Designing a minibinder against RimM

The target is RimM from Desulfobacteraceae, a maturation factor for the small ribosomal subunit. The sequence used here may represent a single domain.

The binding site is made mostly of strands and loops, where hydrophobic side chains lie among acidic ones. The binder is a 73-residue miniprotein that meets this surface with its second helix, its strands and the adjoining loops. All structures and binding outcomes here are computed predictions, not laboratory measurements.

Target sequence: MEKTLFTLGVVTGVHGLKGFLKVRSFAGSLETFKSGLEMVVRRSGKADECYTILKASPHKKGILMQFSGVDRDAAETFVGAELLVDRRLLPEPEDDAYFWEDLIGLKVTDRTLGFLGTIDSIMETGSNDVFVVKNKDKGLKNKEFLIPGLASVVIGVDLERGEMTVDLPEGL

Starting binder: GDEEELRELRREARRFRGLDFSSRREVRAFLRFLRRVLRYLERNGYRRRYIDPDGNLYVGERPSSLYVRLRPN

Structure prediction before any mutation:
């Protein structure tokens, strides 16, 4: 059985006396951090370990989260850790949403310009996400395209074929 | 990484806060700005970047977001 681990957040600190962790969440909803969810905790210099969420709640721009069996002293060792989850444990994305990791590496073709390259990275902005598309096999020109995550620009996404079709505005 | 250049990029990023993107000129200006941001990040070895909903530009080590949402017109 294949496993695909998605990063849901990073531990940025500890809170209180009962082992609560401050977590910067990359998920769009607190519902993702449900009580009972098994997560993989990845810490520098240590083997990955599994922990189960006891509870989570909003806290400023992130969340406060407690793992079952993790007291205050143990919680201190989690600072800087990545929190990952098996993709199969995540709910289906909402309408107009895609898992970030499903988009990285997609082949991008523009209706007019043809093949542009593959999605190398995604930049979040206050308005929309922007796909950074690179084609390392191109010459010196047009090695990098910035594709705004707008429905008028991203015409289609076919995850089974690994393809994204776009209609870029002129002059980009 | 030049701290002054980063401060300038952060100031400019706020100009695009709440941008409607219905204008091709505005989209073009924004993407041109983002190209400068990406060049800055690449020169300084940063792999992770984003602009939060308040228009604050973050650089450095933030991991990938879980979801990408396509915005309607």
């Amino acid at each position: 059985m294949e496993k695909t681990l998605f990063t849901l957040g990073v531990v940025t600190g500890v809170h209180g006396l009962k082992g609560f962790l401050k977590v910067r969440s990359f998920a769009g909803s607190l519902e993702t951090f449900k009580s009972g969810l098994e997560m993989v905790v990845r810490r520098s210099g240590k083997a990955d370990e599994c922990y189960t969420i006891l509870k989570a709640s909003p806290h400023k721009k992130g969340i406060l989260m407690q793992f079952s069996g993790v007291d205050r002293d143990a919680a201190e060792t989690f600072v800087g850790a990545e929190l990952l989850v098996d993709r199969r444990l995540l709910p289906e994305p909402e309408d107009d949403a895609y898992f970030w990791e499903d988009l990285i590496g997609l082949k991008v073709t523009d209706r007019t310009l043809g093949f542009l390259g593959t999605i190398d990275s995604i930049m979040e902005t206050g308005s929309n996400d922007v796909f950074v598309v690179k084609n390392k096999d191109k010459g010196l020109k047009n090695k990098e395209f910035l594709i705004p995550g707008l429905a008028s620009v991203v015409i289609g996404v076919d995850l089974e074929r690994g393809e994204m079709t776009v209609d870029l505005p002129e002059g980009l | 990484g030049d701290e002054e250049e980063l401060r300038e990029l952060r100031r400019e990023a706020r100009r695009f806060r709440g941008l409607d993107f219905s204008s091709r000129r505005e989209v073009r200006a924004f993407l041109r700005f983002l190209r400068r941001v990406l060049r800055y990040l690449e020169r300084n070895g940063y792999r992770r970047r984003y602009i939060d909903p308040d228009g604050n530009l973050y650089v450095g080590e933030r991991p990938s977001s879980l979801y990408v949402r396509l915005r309607p017109n």

Each mutant is built on the current lead, the best design up to that point, and compared with it. Substituted residues always belong to the binder, and the partners they touch belong to the target.

What happens with F16→R, V37→D and D54→E? F16 in the first helix has no lasting target contact, V37 in the second rests on M123, and loop residue D54 grazes K61. The predicted effect is negative, so the starting design stays. The mutant has no reliable bound arrangement to inspect, but a charged aspartate beside a methionine is a plausible cost.

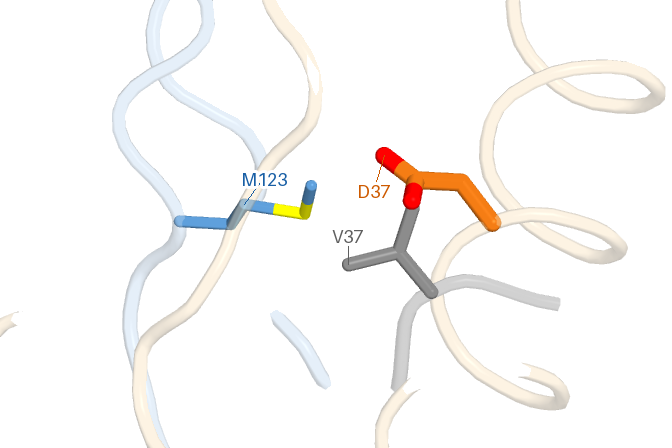
V37→D beside target M123, with the old side chain in gray, the new one in orange and the target in blue. Throughout, dashed lines are the polar contacts of just the one model drawn; the text follows the consensus of the predictions, so the two can differ.

How do V37→Y, L38→A and R62→D fare? Both helix residues touch M123, and L38 also reaches V132 and L146. R62, in a loop, lies near the like charge of the target's R24. Computed binding goes down, and the binder cannot be placed with confidence. Shortening the leucine may remove more hydrophobic packing than the tyrosine or the charge reversal can repay.

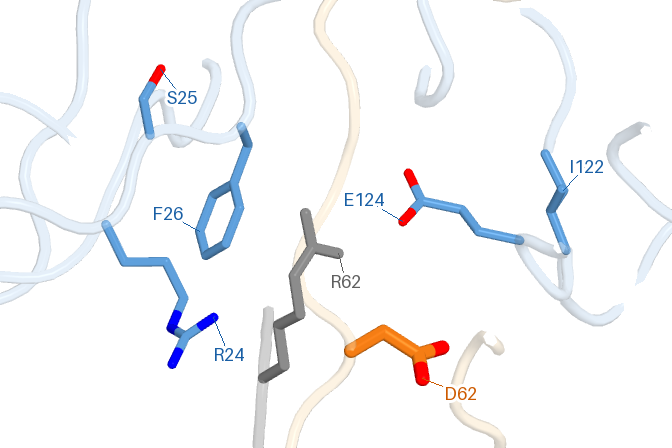
R62→D, overlaid on the earlier design's pose, near target R24, F26 and E124.

What do E42→D, I51→W and V68→D do? E42 in the second helix forms a salt bridge with K134 and sits near E144, while I51 in the first strand pairs its backbone with E124 and G126. V68 in the third strand pairs with Y98 and nestles among W100, L103, I122, D129 and F131. The result is a predicted loss, with no dependable structure. Burying a carboxylate in a largely hydrophobic pocket, next to another aspartate, is a likely contributor.

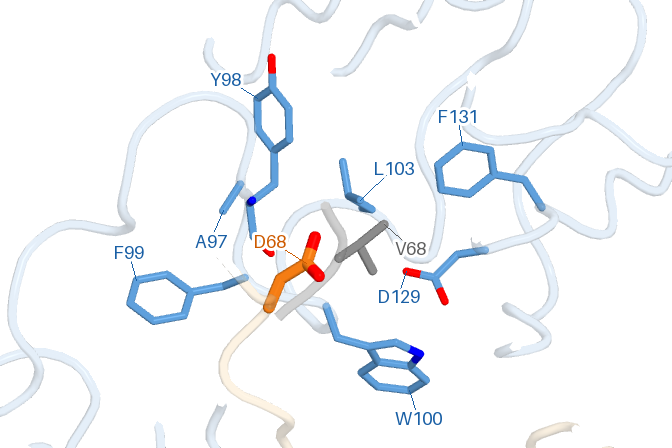
V68→D, overlaid on the earlier design's pose, among target W100, L103, D129 and F131.

What about L31→E, L34→F and R62→I? On the second helix, L31 lies against V130, P148 and L172, and L34 against M123 and V130. R62 neighbors the target's R24. This mutant is expected to reduce affinity. Its binding geometry is uncertain, though glutamate seems poorly suited to the nonpolar patch that L31 covers.

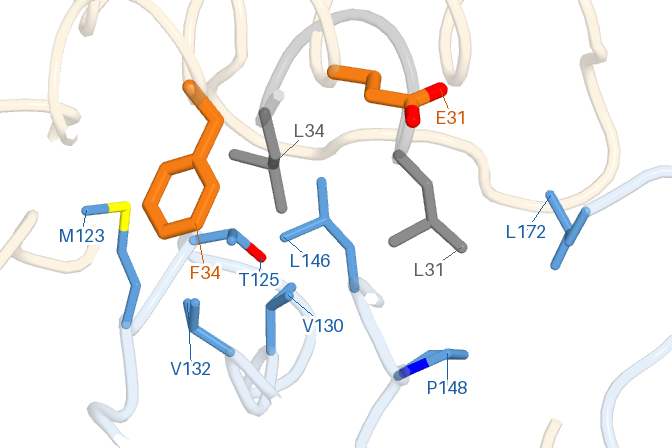
L34→F and L31→E with target M123, V130, P148 and L172.

What follows from Y50→E, L70→I and R71→V? Y50 in the first strand leans on E124. In the terminal loop, L70 makes a backbone hydrogen bond with D96 and touches Y98, F131, G149 and V154, while R71 pairs its backbone with G149 and A151. Computed binding goes up sharply, and this mutant becomes the current lead.

I70 keeps the leucine's contacts and adds L150 and A151, V71 retains the backbone bonds, and E50 has no steady partner. The binder also shifts: its R24 gains a salt bridge with target D167 and its V27 meets P169, while its V37 leaves M123. Beta-branched residues favor an extended backbone and may steady the pairing at 70 and 71, but the three substitutions share the credit.

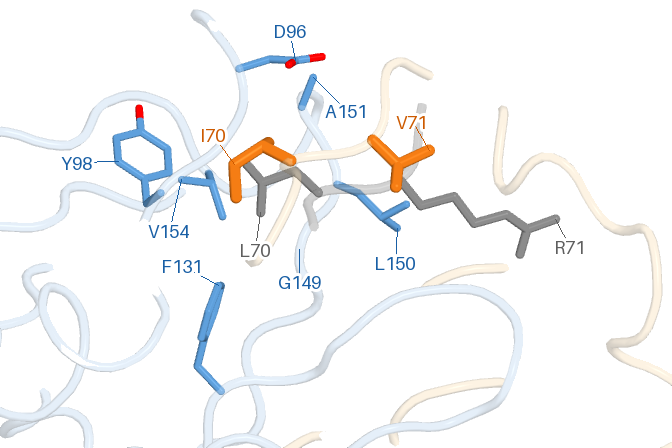
L70→I and R71→V with target D96, F131, G149, L150 and A151.

Where do R24→D, L31→Q and N73→Q take the design? The binder's R24, on the second helix, forms a salt bridge with D167 and bonds to the backbone of D167 and L168. L31 now covers L146, P148, P169 and L172, and the terminal N73 hydrogen-bonds with A151 and S152. The predicted effect is negative. D24 only brushes E170, Q31 gains a bond to the L146 backbone but leaves both prolines, and Q73 merely rests on L150. Lost polar anchors and thinner packing could both matter.

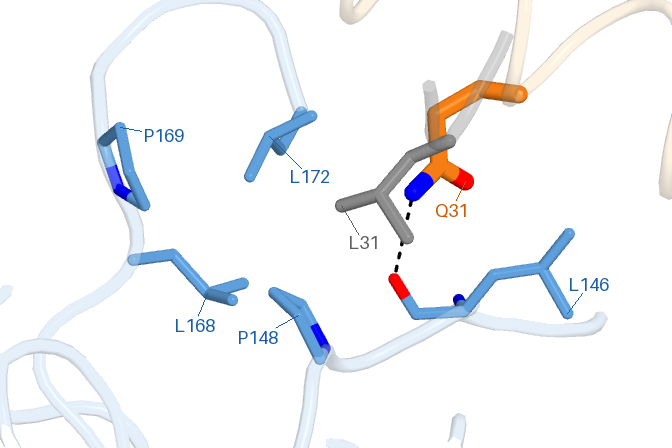
L31→Q among target L146, P148, P169 and L172.

What is the effect of R24→N, Y58→H and R69→H? The binder's R24 pairs with D167, Y58 in the second strand touches and hydrogen-bonds to E124, and R69 in the third forms a salt bridge with D96. There is a large predicted loss. N24 keeps only a contact with P169, H58 meets E124 through the backbone, and H69 lies against A97. Giving up salt bridges to two acidic parts of the target is a likely cause.

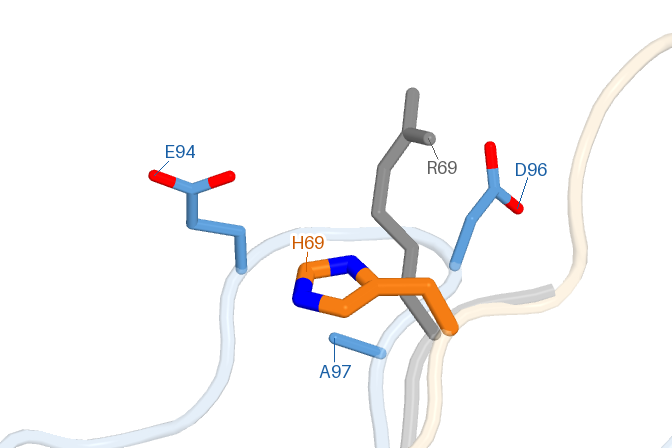
R69→H near target E94, D96 and A97.

How does the binder respond to G60→N, L66→P and V71→I? G60 in the second strand scarcely reaches I122. Loop residue L66 sits on F6, L8, A27 and L90, with backbone bonds to A27 and W100, and V71 engages G149 and A151 through its backbone alone. The combination is expected to enhance affinity, and all three substitutions pass into the current lead.

N60 bonds to both the backbone and the side chain of E124. P66 loses A27 but keeps the other contacts, and I71 adds packing against N128 and L150. The added contacts may help, as may the proline ring's stiffening of the loop.

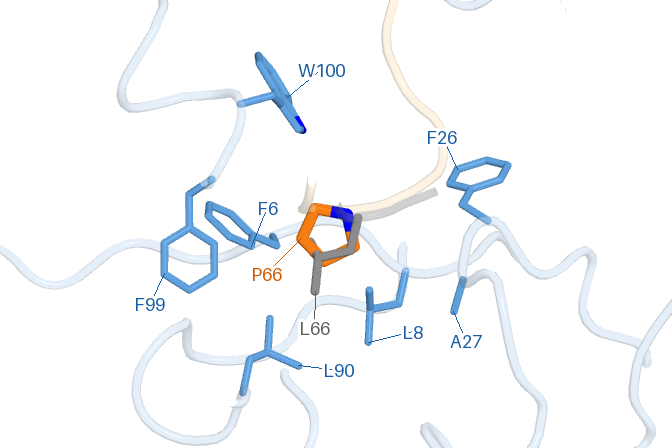
L66→P against target F6, L8, A27, L90 and W100.

What comes of N56→Q, L57→Y and I70→H? In the second strand, N56 skims T125 and G126, and L57 rests on T125. I70 fills the pocket formed by F131, G149, L150, A151 and V154. Computed binding goes down steeply. Q56 gains a backbone bond with G126 and Y57 stays on T125, but H70 keeps only its backbone bond with D96, and the binder's I71 moves onto Y98 and F131. This suggests that the polar ring suits the pocket poorly and the tail rearranges.

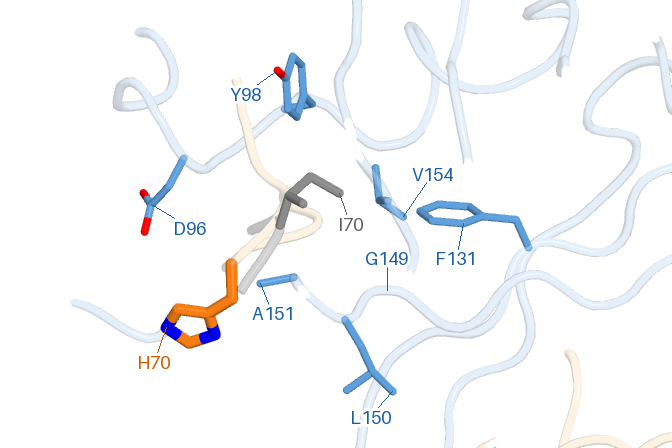
I70→H with target D96, Y98, F131 and V154.

What if the substitutions are S64→F, Y67→S and I71→N? Loop residue S64 touches F26 and hydrogen-bonds to E124. Y67 in the third strand lies on P93 and F99 and bonds to the P91 backbone, while I71 contacts N128 and L150. The predicted effect is strongly negative. F64 retains only a backbone bond to E124, S67 touches only F99, and N71 trades its packing for a hydrogen bond to N128. Packing is lost at all three positions, which probably outweighs that new bond.

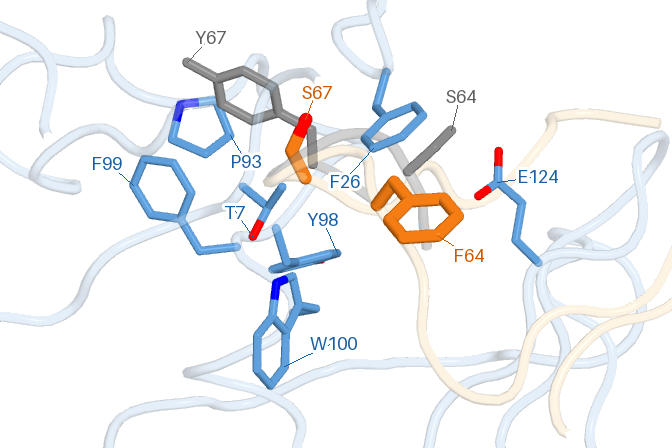
S64→F and Y67→S with target F26, P93, F99 and E124.

How do Y58→L, P63→M and I71→D compare with the current lead? Y58 stretches along E124, T125 and G126, hydrogen-bonding to the first two. Loop residue P63 sits on W100 and I122, and I71 on N128 and L150. A large predicted loss follows. L58 is almost out of contact, M63 keeps its partners and adds E124, and D71 holds its backbone bonds and L150 but leaves N128. The binder's N60 also loses a bond to E124, so a looser hold on that strand may be responsible, along with the charge beside target L150.

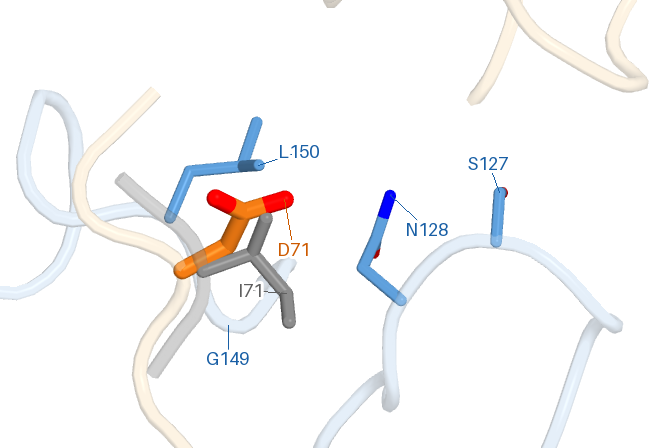
I71→D near target N128, G149 and L150.

What do L34→F, N60→L and Y67→V bring? L34 touches T125, V130 and L146, N60 bonds to E124, and Y67 meets P91, P93 and F99. Computed binding is essentially unchanged, and the current lead stays. F34 exchanges L146 for M123, L60 lies against E124 with its backbone bond intact, and V67 covers P93, A97 and F99. The side-chain hydrogen bonds at 60 and 67 seem dispensable when packing remains, although opposing effects could be cancelling.

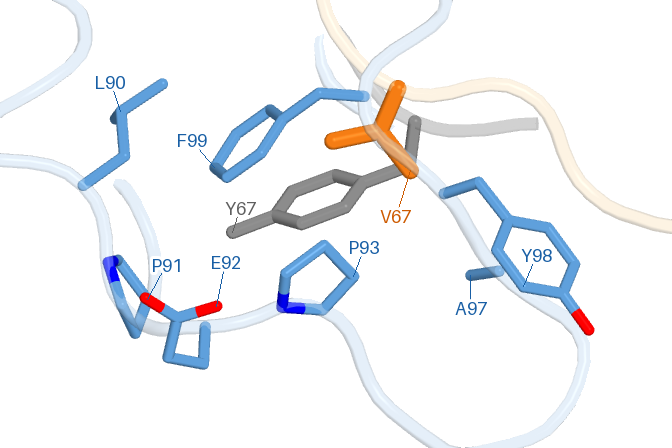
Y67→V with target P91, P93, A97 and F99.

And R28→K, L57→F and R62→A? R28 on the second helix lies along P169, G171 and L172 and bonds to the E170 backbone. L57 touches T125, and R62 has only glancing contacts with T7, F26, I122 and E124. The predicted effect is about neutral, so none is carried forward. K28 preserves most of the arginine's contacts, F57 remains on T125, and A62 stays peripheral, which may be why so little changes.

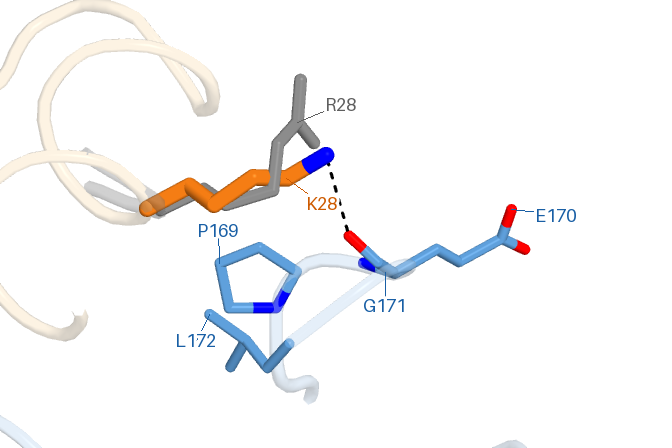
R28→K alongside target P169, E170, G171 and L172.

What results from N60→K, V68→Y and N73→L? N60 bonds to E124, V68 occupies the pocket lined by W100, L103, I122 and F131, and N73 bonds to A151 and S152. The mutant is expected to reduce affinity greatly, and no trustworthy complex emerges. Tyrosine may be too large for a pocket that fits valine, though replacing the asparagines could add to the cost.

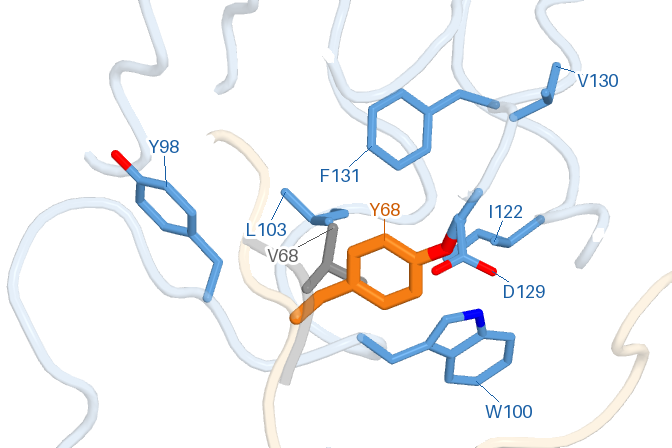
V68→Y among target W100, L103, I122 and F131.

How do L38→F, R62→N and P66→F play out? L38 touches M123 and L146, R62 is at the fringe of the interface, and P66 sits on F6, L8 and L90. Computed binding goes down. F38 keeps the same partners, N62 has no stable contact, and F66 adds T7, while the binder's L34 leaves L146. These contacts do not clearly explain the loss; extra bulk or a more flexible loop might.

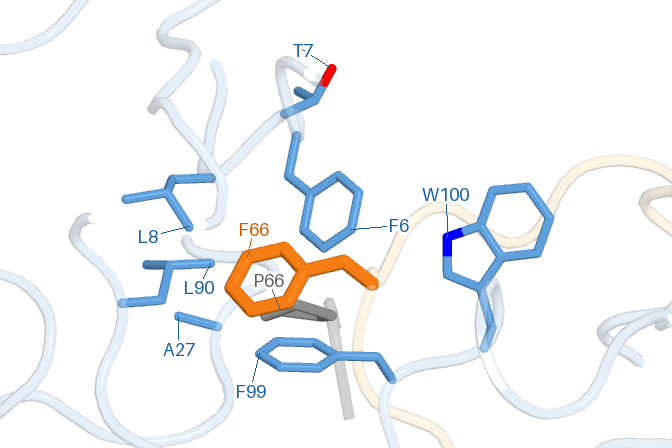
P66→F against target F6, T7, L8 and L90.

What happens on making R32→T, Y67→L and I70→R? R32 on the second helix bonds to the G171 backbone, Y67 meets P91, P93 and F99, and I70 sits in the pocket by F131 and V154. The predicted loss is large. T32 just grazes L172, L67 retains only F99, and R70 gives up the pocket and its backbone bond for a salt bridge with D96. As with histidine, a polar side chain at 70 appears unable to replace buried isoleucine.

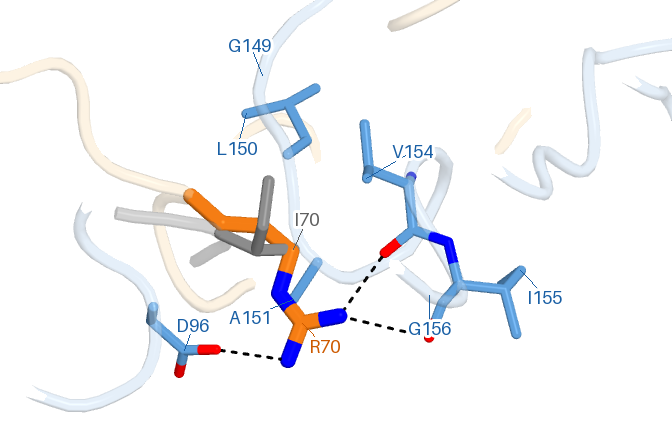
I70→R with target D96, L150, A151 and V154.

What do Y58→F, V59→M and N73→Y change? Y58 hydrogen-bonds to E124 and T125, and its strand neighbor V59 lightly brushes M123 and E124. N73 touches L150 and bonds to A151 and S152. Computed binding goes down markedly. F58 has no lasting contact, M59 rests on M123, and Y73 holds S152 only through its own backbone. Since phenylalanine lacks just the tyrosine hydroxyl, that group may be what secures the ring at 58, but its effect is not isolated here.

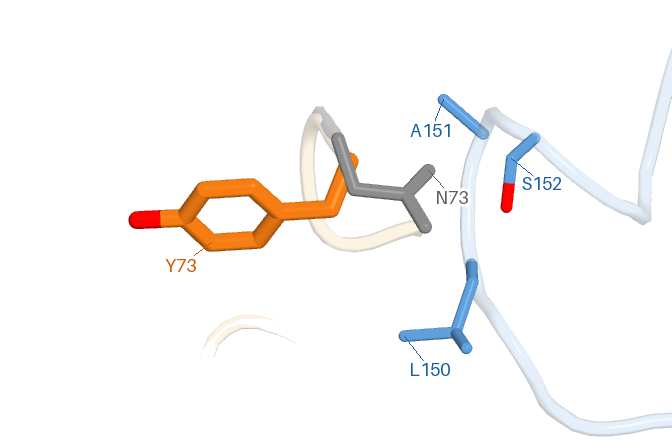
N73→Y beside target L150, A151 and S152.

How does a mutant with L31→Y, Y58→T and V59→R perform? L31 lies on P148 and L172, Y58 runs from E124 to G126, and V59 hardly reaches M123 and E124. Its predicted effect is strongly negative. Y31 leaves P148 and bonds to the L146 backbone, T58 makes only faint contact, and R59 finds no steady partner. The binder's R28 and R32 both lose G171. A bulky ring may disturb the helix while the short threonine weakens the strand contact.

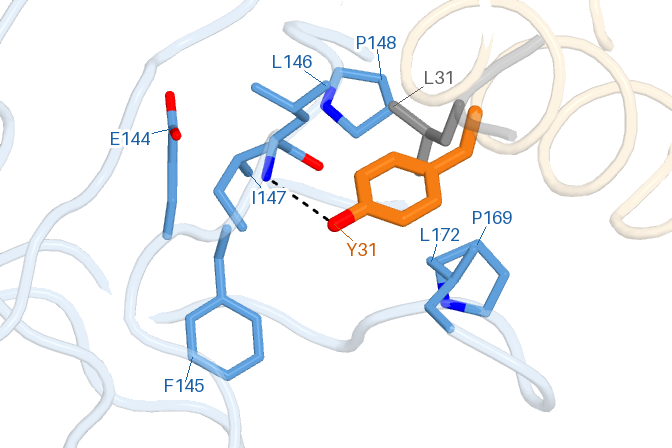
L31→Y among target L146, P148, P169 and L172.

The best design overall is the lead formed by G60→N, L66→P and V71→I, which also carries the earlier Y50→E and L70→I. It shows a large predicted gain over the start, and its interface is modelled with confidence.

Final binder: GDEEELRELRREARRFRGLDFSSRREVRAFLRFLRRVLRYLERNGYRRREIDPDGNLYVNERPSSPYVRIIPN

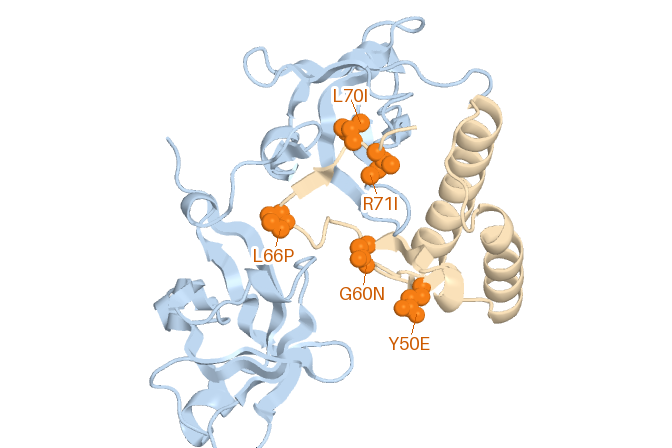
The whole final complex, with the target in pale blue, the binder in pale orange and the side chains that differ from the start as orange spheres.

What, then, does RimM want from a binder? Because substitutions come in groups, the preferences of single positions are inferences. The predictions favor an extended segment that pairs its backbone with target D96, Y98, G149 and A151 and carries beta-branched hydrophobic side chains: valine at 68 by target W100 and I122, isoleucine at 70 by F131 and V154, and isoleucine at 71 against L150. They also favor proline at 66 and leucines at 31 and 38 on the second helix.

Around that core, the favored polar residues are arginines at 24 and 69 facing target D167 and D96, tyrosine at 58 bonding to E124, and asparagine at 73 bonding to S152. Binder positions 28, 34, 57, 60, 62 and 67 appear to allow some variation, provided existing packing largely survives. The predictions disfavor charged or polar residues at 31, 68, 70 and 71, aromatic bulk at 31, 38, 66 and 68, and removal of the polar anchors at 24, 58, 69 and 73.